The target is an OsmC family protein from unclassified Acidithiobacillales.

Target sequence: MSRRVFRLRLEARYQEPENLIAELEAQSEEEGQWREFVLGPAVPGFLIFVYAIANCQHQNLRLGATECGLALDMADGLVEVVTDAAWRMESLHVRFEAQLRSGRATREDVDHVIARMRGCPVSVNLADIPDVEISVRLI

Starting minibinder sequence: NKKKEKRKKQLEEELKQLKKMAKAVKKQEREYIAEGLADSEQVKQLRLAYKAFLSAIQVVEEELAQQ

The predicted pose of the binder on its target:
């Protein structure tokens, strides 16, 4: 197999005050099935890297939303990485959907959260990836 | 003030967990290097993972500074 696809899902629930994390769970895809992801010595290094990206993006989402005064109920994130046969990344797609406890996010709020997520130092160090997508929906 | 203290304690605990993850990544990197795989893509990936955890740590540290 010359091309590899890795998918990791991050699910979060929040609590008062200021969107503190109440629950955080990760799942990775294996042979078409989602399985709980637990960091440990048997985890392949690349999957650890994918989790690290997901975690960093999630923290930036959480901080960005908090700065906008948004109260989050839960978030669901999907990170997909595609590599070639030499393990070089061809694409990085980060997609989060976060549900508000009440109200609606403005365009300015969404732009702020996206800017936080895109400002992650990991994004800067991955400038050679030809296909990068980072998006969030605040619903 | 109770809200402030709860926030600080939770963020400090989260920071502790992130630092533990960063340490685990460095441990795995050292194990690969000890196996003679210093130039591998796996070590390169672990180094990037370390940077990602440091970035998450920076976010939480920024949050703590805003109290």
């Amino acid at each position: 197999m010359s091309r590899r696809v890795f998918r990791l899902r991050l699910e979060a629930r929040y609590q008062e005050p200021e969107n503190l994390i109440a629950e955080l769970e990760a799942q990775s895809e294996e042979e078409g099935q989602w399985r709980e992801f637990v960091l440990g010595p048997a985890v392949p290094g690349f999957l650890i890297f994918v989790y690290a990206i997901a975690n960093c993006q999630h923290q930036n989402l959480r901080l960005g939303a908090t700065e906008c005064g948004l109260a989050l109920d839960m978030a669901d994130g999907l990170v997909e990485v595609v590599t070639d046969a030499a393990w070089r990344m061809e694409s990085l797609h980060v997609r989060f959907e976060a549900q508000l406890r009440s109200g609606r996010a403005t365009r300015e709020d969404v732009d702020h959260v996206i800017a936080r997520m895109r400002g992650c130092p990991v994004s800067v160090n991955l400038a050679d990836i030809p296909d990068v997508e980072i998006s969030v929906r605040l619903i | 003030n109770k809200k402030k203290e709860k926030r600080k304690k939770q963020l400090e605990e989260e920071l502790k967990q992130l630092k533990k993850m960063a340490k685990a990544v460095k441990k795995q990197e050292r194990e690969y290097i000890a196996e003679g795989l210093a130039d591998s893509e796996q070590v390169k990936q672990l180094r990037l993972a370390y940077k990602a955890f440091l970035s998450a740590i920076q976010v939480v540290e920024e949050e703590l500074a805003q109290q």

Every structure and every effect on binding here is a computer prediction, not a measurement.

Q: Assuming the K51L/F53Y mutant were built, with both mutations in the binder's second helix, would it bind better than the starting design, our baseline?

A: Probably not; it is predicted to fall far short. Binder K51 only grazes target V122 and N125, while F53 rests against target Y51 and A52. The mutant cannot be placed reliably on the target, and this pair alone cannot separate the lost charge from the added hydroxyl.

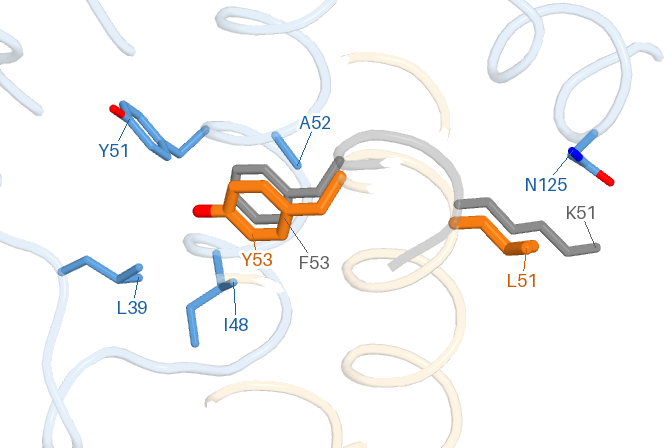
Binder K51L/F53Y near target Y51, A52 and N125, with old side chains gray, new ones orange and target residues blue. Here and below, any dashes link polar atoms that lie close in one sampled model; the description keeps to bonds found in a majority of the models.

Q: How should E14M/S55M, one mutation in each helix, rank against the baseline?

A: Far below it in predicted binding. Binder E14 makes a hydrogen bond to target Q59 and a salt bridge to R62, and S55 sits against target P121. Methionine cannot replace those polar bonds and may crowd the proline, though no dependable bound model emerges to confirm either.

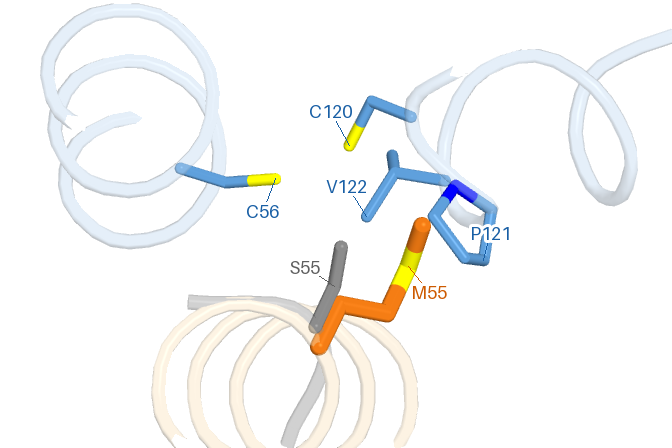
Binder S55M, overlaid on the baseline's pose, beside target C56, C120, P121 and V122.

Q: Does L18V, in the first helix, gain or lose affinity?

A: It is predicted to lose affinity. Binder L18 only brushes target N55 and Q59, yet with the shorter valine the binding mode becomes uncertain. Such light contacts do not explain the loss.

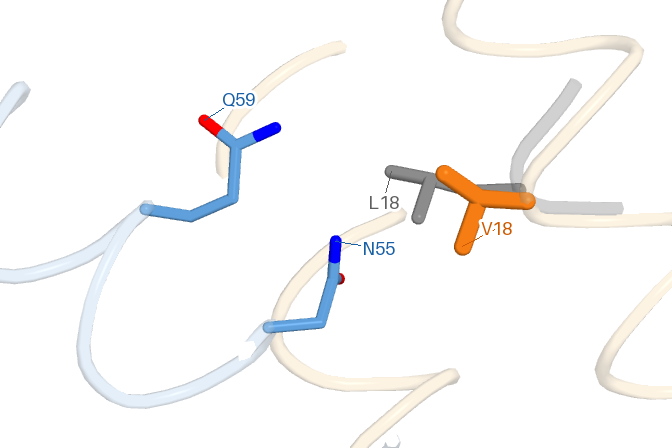
Binder L18V beside target N55 and Q59.

Q: If we built L18I/V59P, would it beat the baseline?

A: Probably not; its modelled binding is much weaker, with no clear docking position. Besides altering the light contact at 18, it replaces binder V59, which lies against target Q59 and L63. Proline lacks a backbone amide hydrogen and may distort the second helix, but its effect is not isolated.

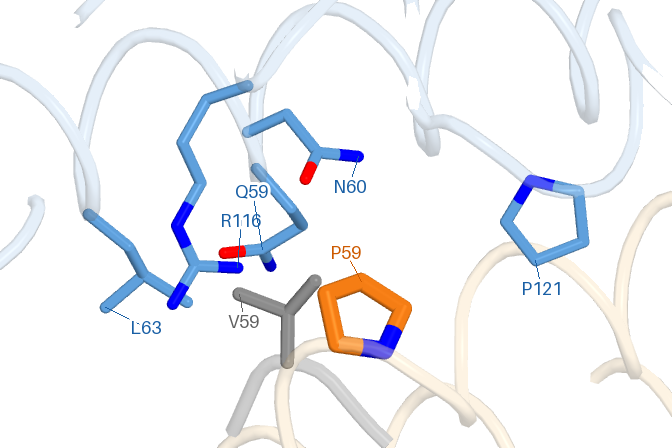
Binder V59P among target Q59, N60, L63, R116 and P121.

Q: Where should K6L/R7K, early in the first helix, rank?

A: Below the baseline in computed binding. Binder K6 hydrogen-bonds to the backbone of target E16, and R7 lies along target E18 and L20, forming a salt bridge with E18. Leucine cannot donate that hydrogen bond, and lysine lacks arginine's broad, flat tip. Either could matter, as the mutant's placement is unresolved.

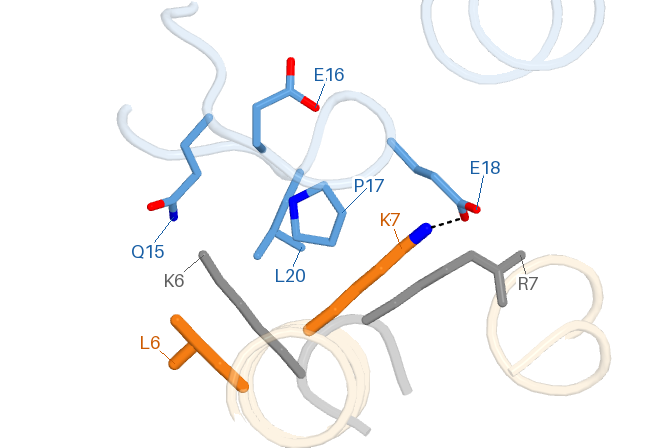
Binder K6L/R7K near target E16, E18 and L20.

Q: Can you tell whether Q45E/E62D, in the second helix, gains or loses affinity?

A: A large loss is expected, and the new contacts cannot be trusted. Binder Q45 leans on target F46, while E62 pairs with target R116 near the like-charged E67. A charge beside the aromatic ring may be costly, or the shorter aspartate may miss the arginine.

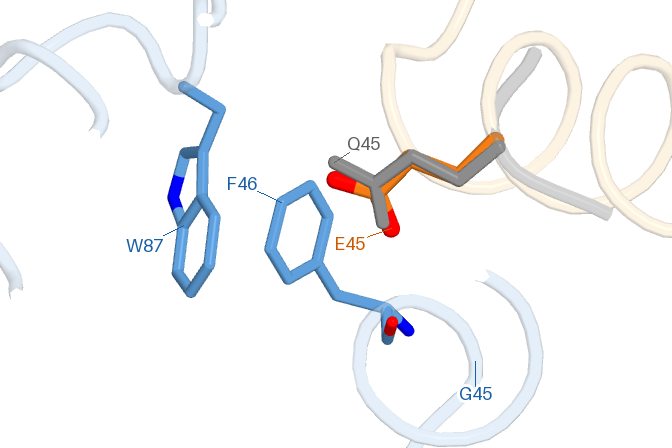
Binder Q45E beside target G45, F46 and W87.

Q: Suppose we made Q45M/A56H: would it outdo the baseline?

A: Probably not; it is predicted to trail badly. Binder Q45 meets target F46, and A56, midway along the second helix, just reaches target N55, C56 and Q59. A rigid histidine ring might fit poorly there, but without a credible complex or separate mutants, neither mutation can take the blame.

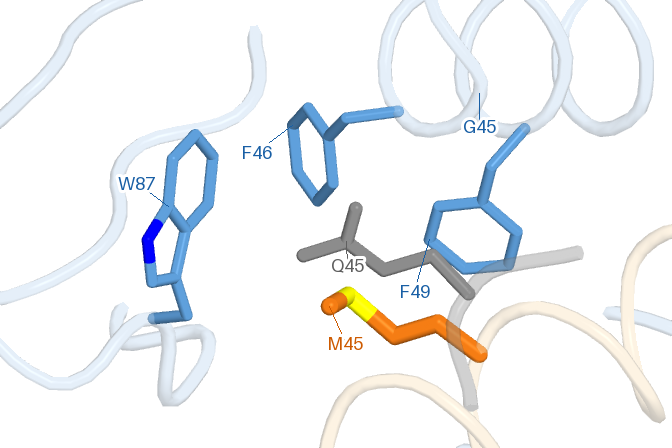
Binder Q45M near target F46, F49 and W87.

Q: How does F53G rank against the baseline?

A: Far below it in modelled binding. Glycine removes the binder ring that covers target Y51 and A52, and no convincing bound arrangement remains. Lost nonpolar packing is a likely cause, perhaps compounded by a more flexible helix.

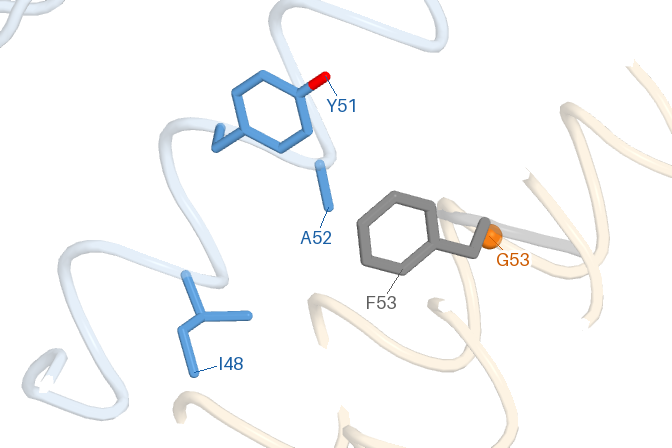
Binder F53G, overlaid on the baseline's pose, with target I48, Y51 and A52.

Q: Does Q28E, late in the first helix, raise or lower affinity?

A: It lowers predicted affinity. Binder Q28 lightly contacts target P41, V43, G45 and I48. Glutamate keeps only G45 and I48, and binder L46 loses its packing against target G45. Plausibly the backbone carbonyls of this target loop prefer an amide, which can donate hydrogen bonds, to a negative charge.

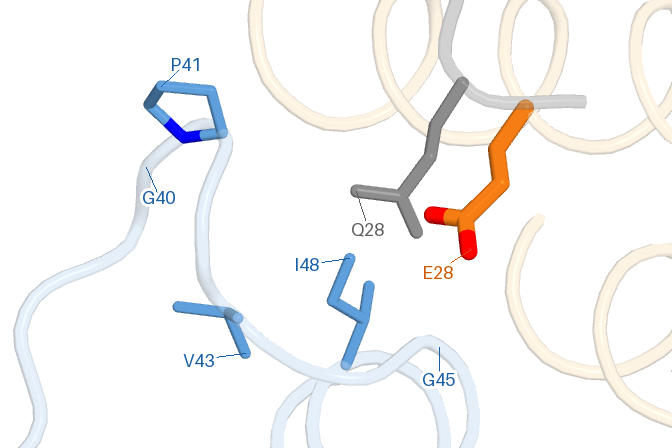
Binder Q28E beside target P41, V43, G45 and I48.

Q: Would E14A, if built, bind better than the baseline?

A: Probably not; the computed drop is large, and the binder's position becomes doubtful. Alanine can make neither the hydrogen bond to target Q59 nor the salt bridge to R62. This single mutation suggests that E14 helps anchor the starting design.

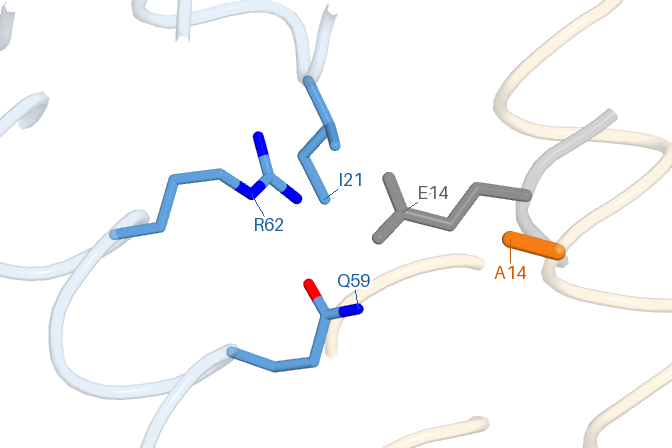
Binder E14A near target I21, Q59 and R62.

Q: Where would you rank F53Y on its own?

A: Far below the baseline in predicted binding, so it needs no help from K51L to do harm. Binder F53 nestles against target Y51 and A52, where an added hydroxyl may lack room or a polar partner. That is an inference, since the mutant has no reliable placement.

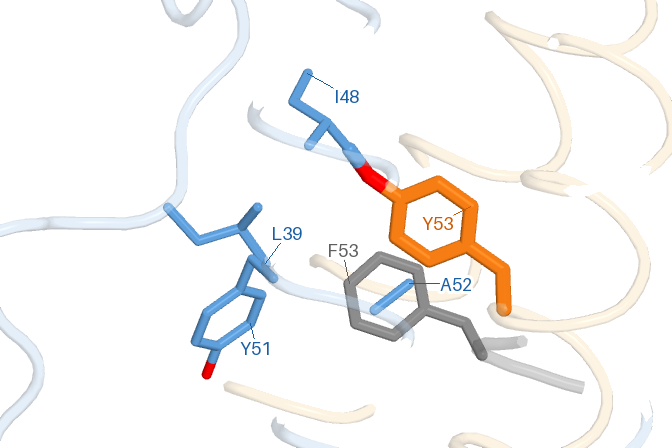
Binder F53Y among target L39, I48, Y51 and A52.

Q: Is affinity gained or lost with M21I/L48N, one mutation in each helix?

A: A great deal is predicted to be lost. Binder M21 touches target L39 and Y51, and L48 touches target F49. Isoleucine is shorter and branched, and asparagine is polar, so either could spoil this hydrophobic packing. The mutant complex is too uncertain to say which.

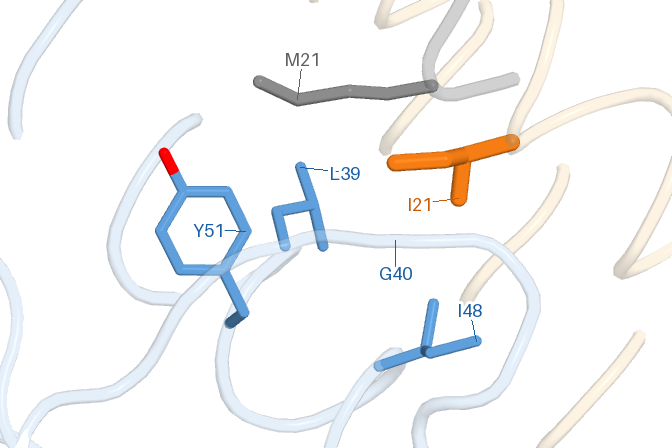
Binder M21I near target L39, G40, I48 and Y51.

Q: Assuming K6M/Q58E were made, would it beat the baseline?

A: Probably not; it is expected to fall short, with no settled binding mode. Methionine gives up binder K6's hydrogen bond to the backbone of target E16. Q58, in the second helix, has no persistent target contact, although its new charge could still contribute.

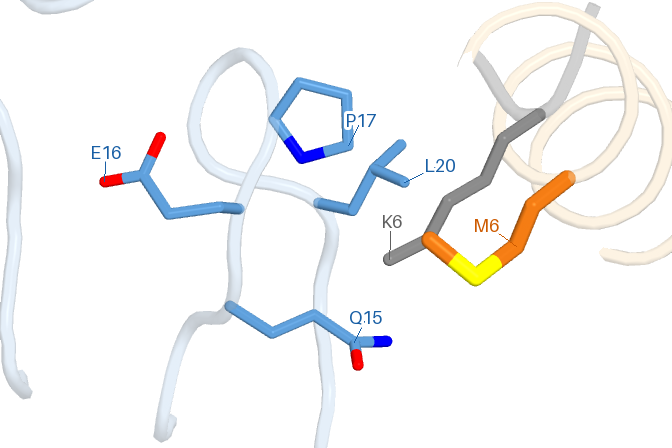
Binder K6M beside target Q15, E16, P17 and L20.

Q: How should A56Q rank against the baseline, which is still the starting design?

A: Far above it in predicted binding. Where alanine hardly reaches target N55, C56 and Q59, glutamine packs against Q59. Elsewhere, binder K20 gains contact with target P41, and M21 with G40 and P41, while binder R7 lets go of target E18 and Q10 of target L20. A longer, flexible amide seems to suit this polar patch and may reseat the binder. A56Q joins the baseline.

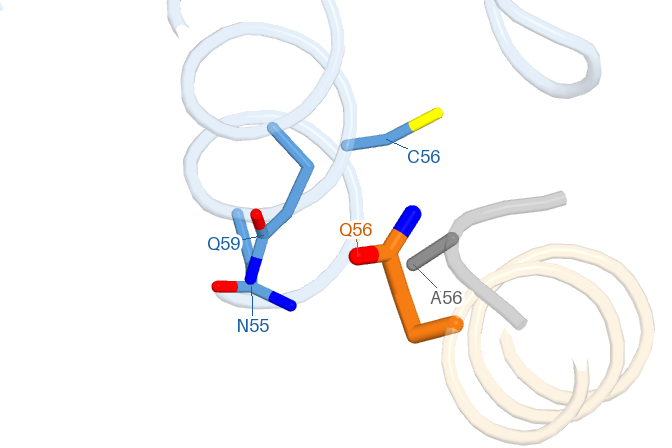
Binder A56Q beside target N55, C56 and Q59.

Q: Does E41M, near the start of the second helix, gain or lose affinity?

A: It loses modelled affinity. Both side chains lie against target W87 and R88, but in the mutant binder L48 no longer rests on target L126. Glutamate's negative charge probably complements the arginine in a way methionine cannot. E41 stays.

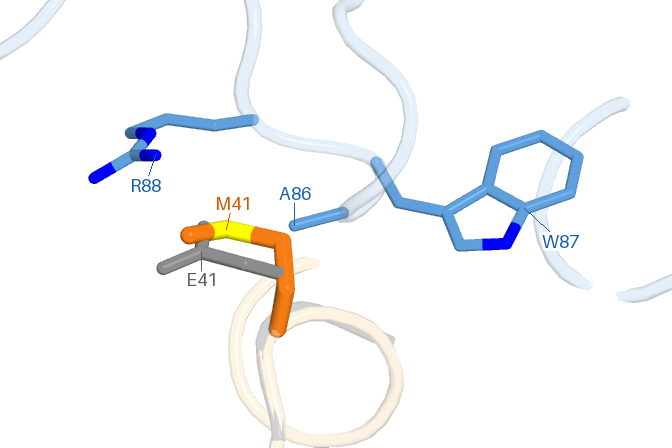
Binder E41M near target A86, W87 and R88.

Q: If L18Y/A52L were built, would it outperform the baseline?

A: Most likely, yes, and by a wide predicted margin. Binder L18 has no lasting target contact in this baseline, whereas tyrosine hydrogen-bonds to target N55 and Q59 and lies against N55. Binder A52 only skims the target, whereas leucine settles among target A52, I53, C56 and V122.

Farther away, binder K3 meets target P17, K6 bonds to target Q15 and R7 regains its salt bridge with target E18, though V59 leaves target L63. Tyrosine appears to reach polar partners while leucine fills a nonpolar hollow, but neither can be credited alone. Both join the baseline.

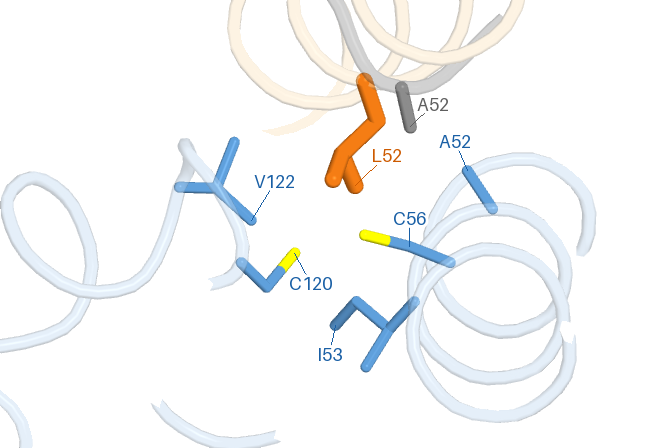
Binder A52L among target A52, I53, C56, C120 and V122.

Q: Where does Q45H rank against this baseline?

A: About level in predicted binding. Like glutamine, histidine rests on target F46 and F49 and hydrogen-bonds to the backbone of W87. It adds packing against W87, while binder E63 loses its salt bridge to target R62. Either residue apparently does the local job, and Q45 is kept.

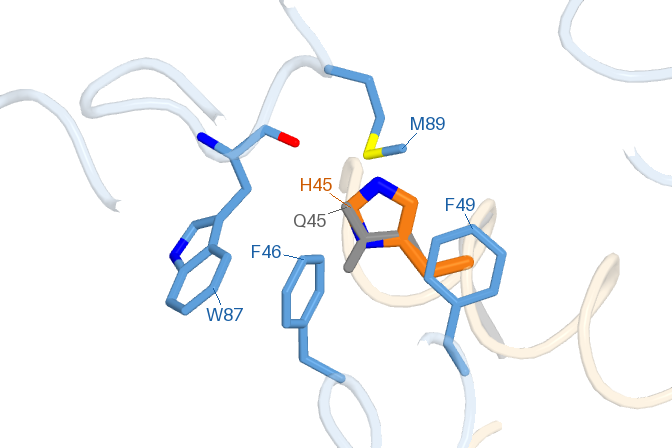
Binder Q45H beside target F46, F49, W87 and M89.

Q: Would you say K6I/E14D gains or loses affinity?

A: It is predicted to lose heavily. Binder K6's hydrogen bond to target Q15 gives way to a glancing isoleucine contact with target L20. Binder E14 now only brushes target I21 and Q59, and aspartate loses even that. Both replacements also tend to favor helices less, so the cause cannot be pinned on one.

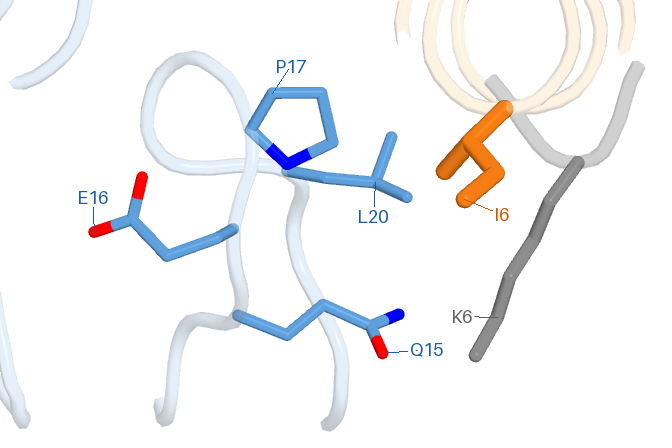
Binder K6I near target Q15, E16, P17 and L20.

The best design overall is L18Y/A52L/A56Q, which has a confidently modelled interface and is predicted to bind far better than the start.

Final sequence: NKKKEKRKKQLEEELKQYKKMAKAVKKQEREYIAEGLADSEQVKQLRLAYKLFLSQIQVVEEELAQQ

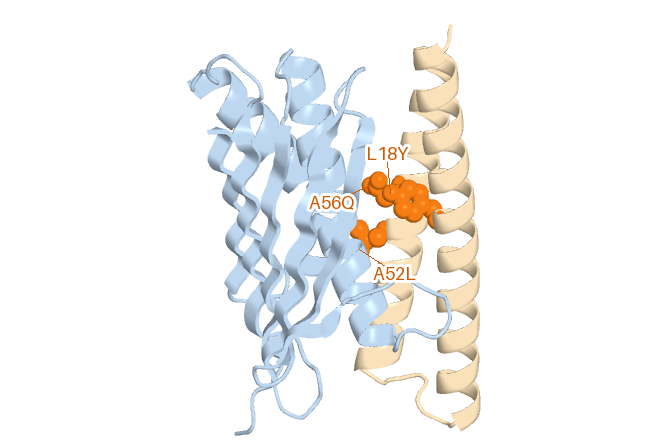
The final complex, with the target pale blue, the binder pale orange and the side chains of L18Y/A52L/A56Q as orange spheres.

So what does this target want? The predictions favor a hydrophobic center: binder L52 among target A52, I53, C56 and V122, and F53 against target I48 and A52, flanked by binder M21 and L48. Beside it they favor side chains with reach and polar ends, Y18 toward target N55 and Q59 and Q56 toward Q59, although Y18 and L52 are supported only as a pair.

Around the edge, the predictions favor a neutral amide at binder 28 for the target's loop backbone, glutamate at 41 facing target R88, and glutamine or histidine at 45. They also support keeping binder E14 and, less directly, K6 and R7. They disfavor glycine or tyrosine at 53, valine at 18, alanine at 14, glutamate at 28 and methionine at 41. Proline within the second helix and a polar residue at 48 also look risky, though each appears only alongside another mutation.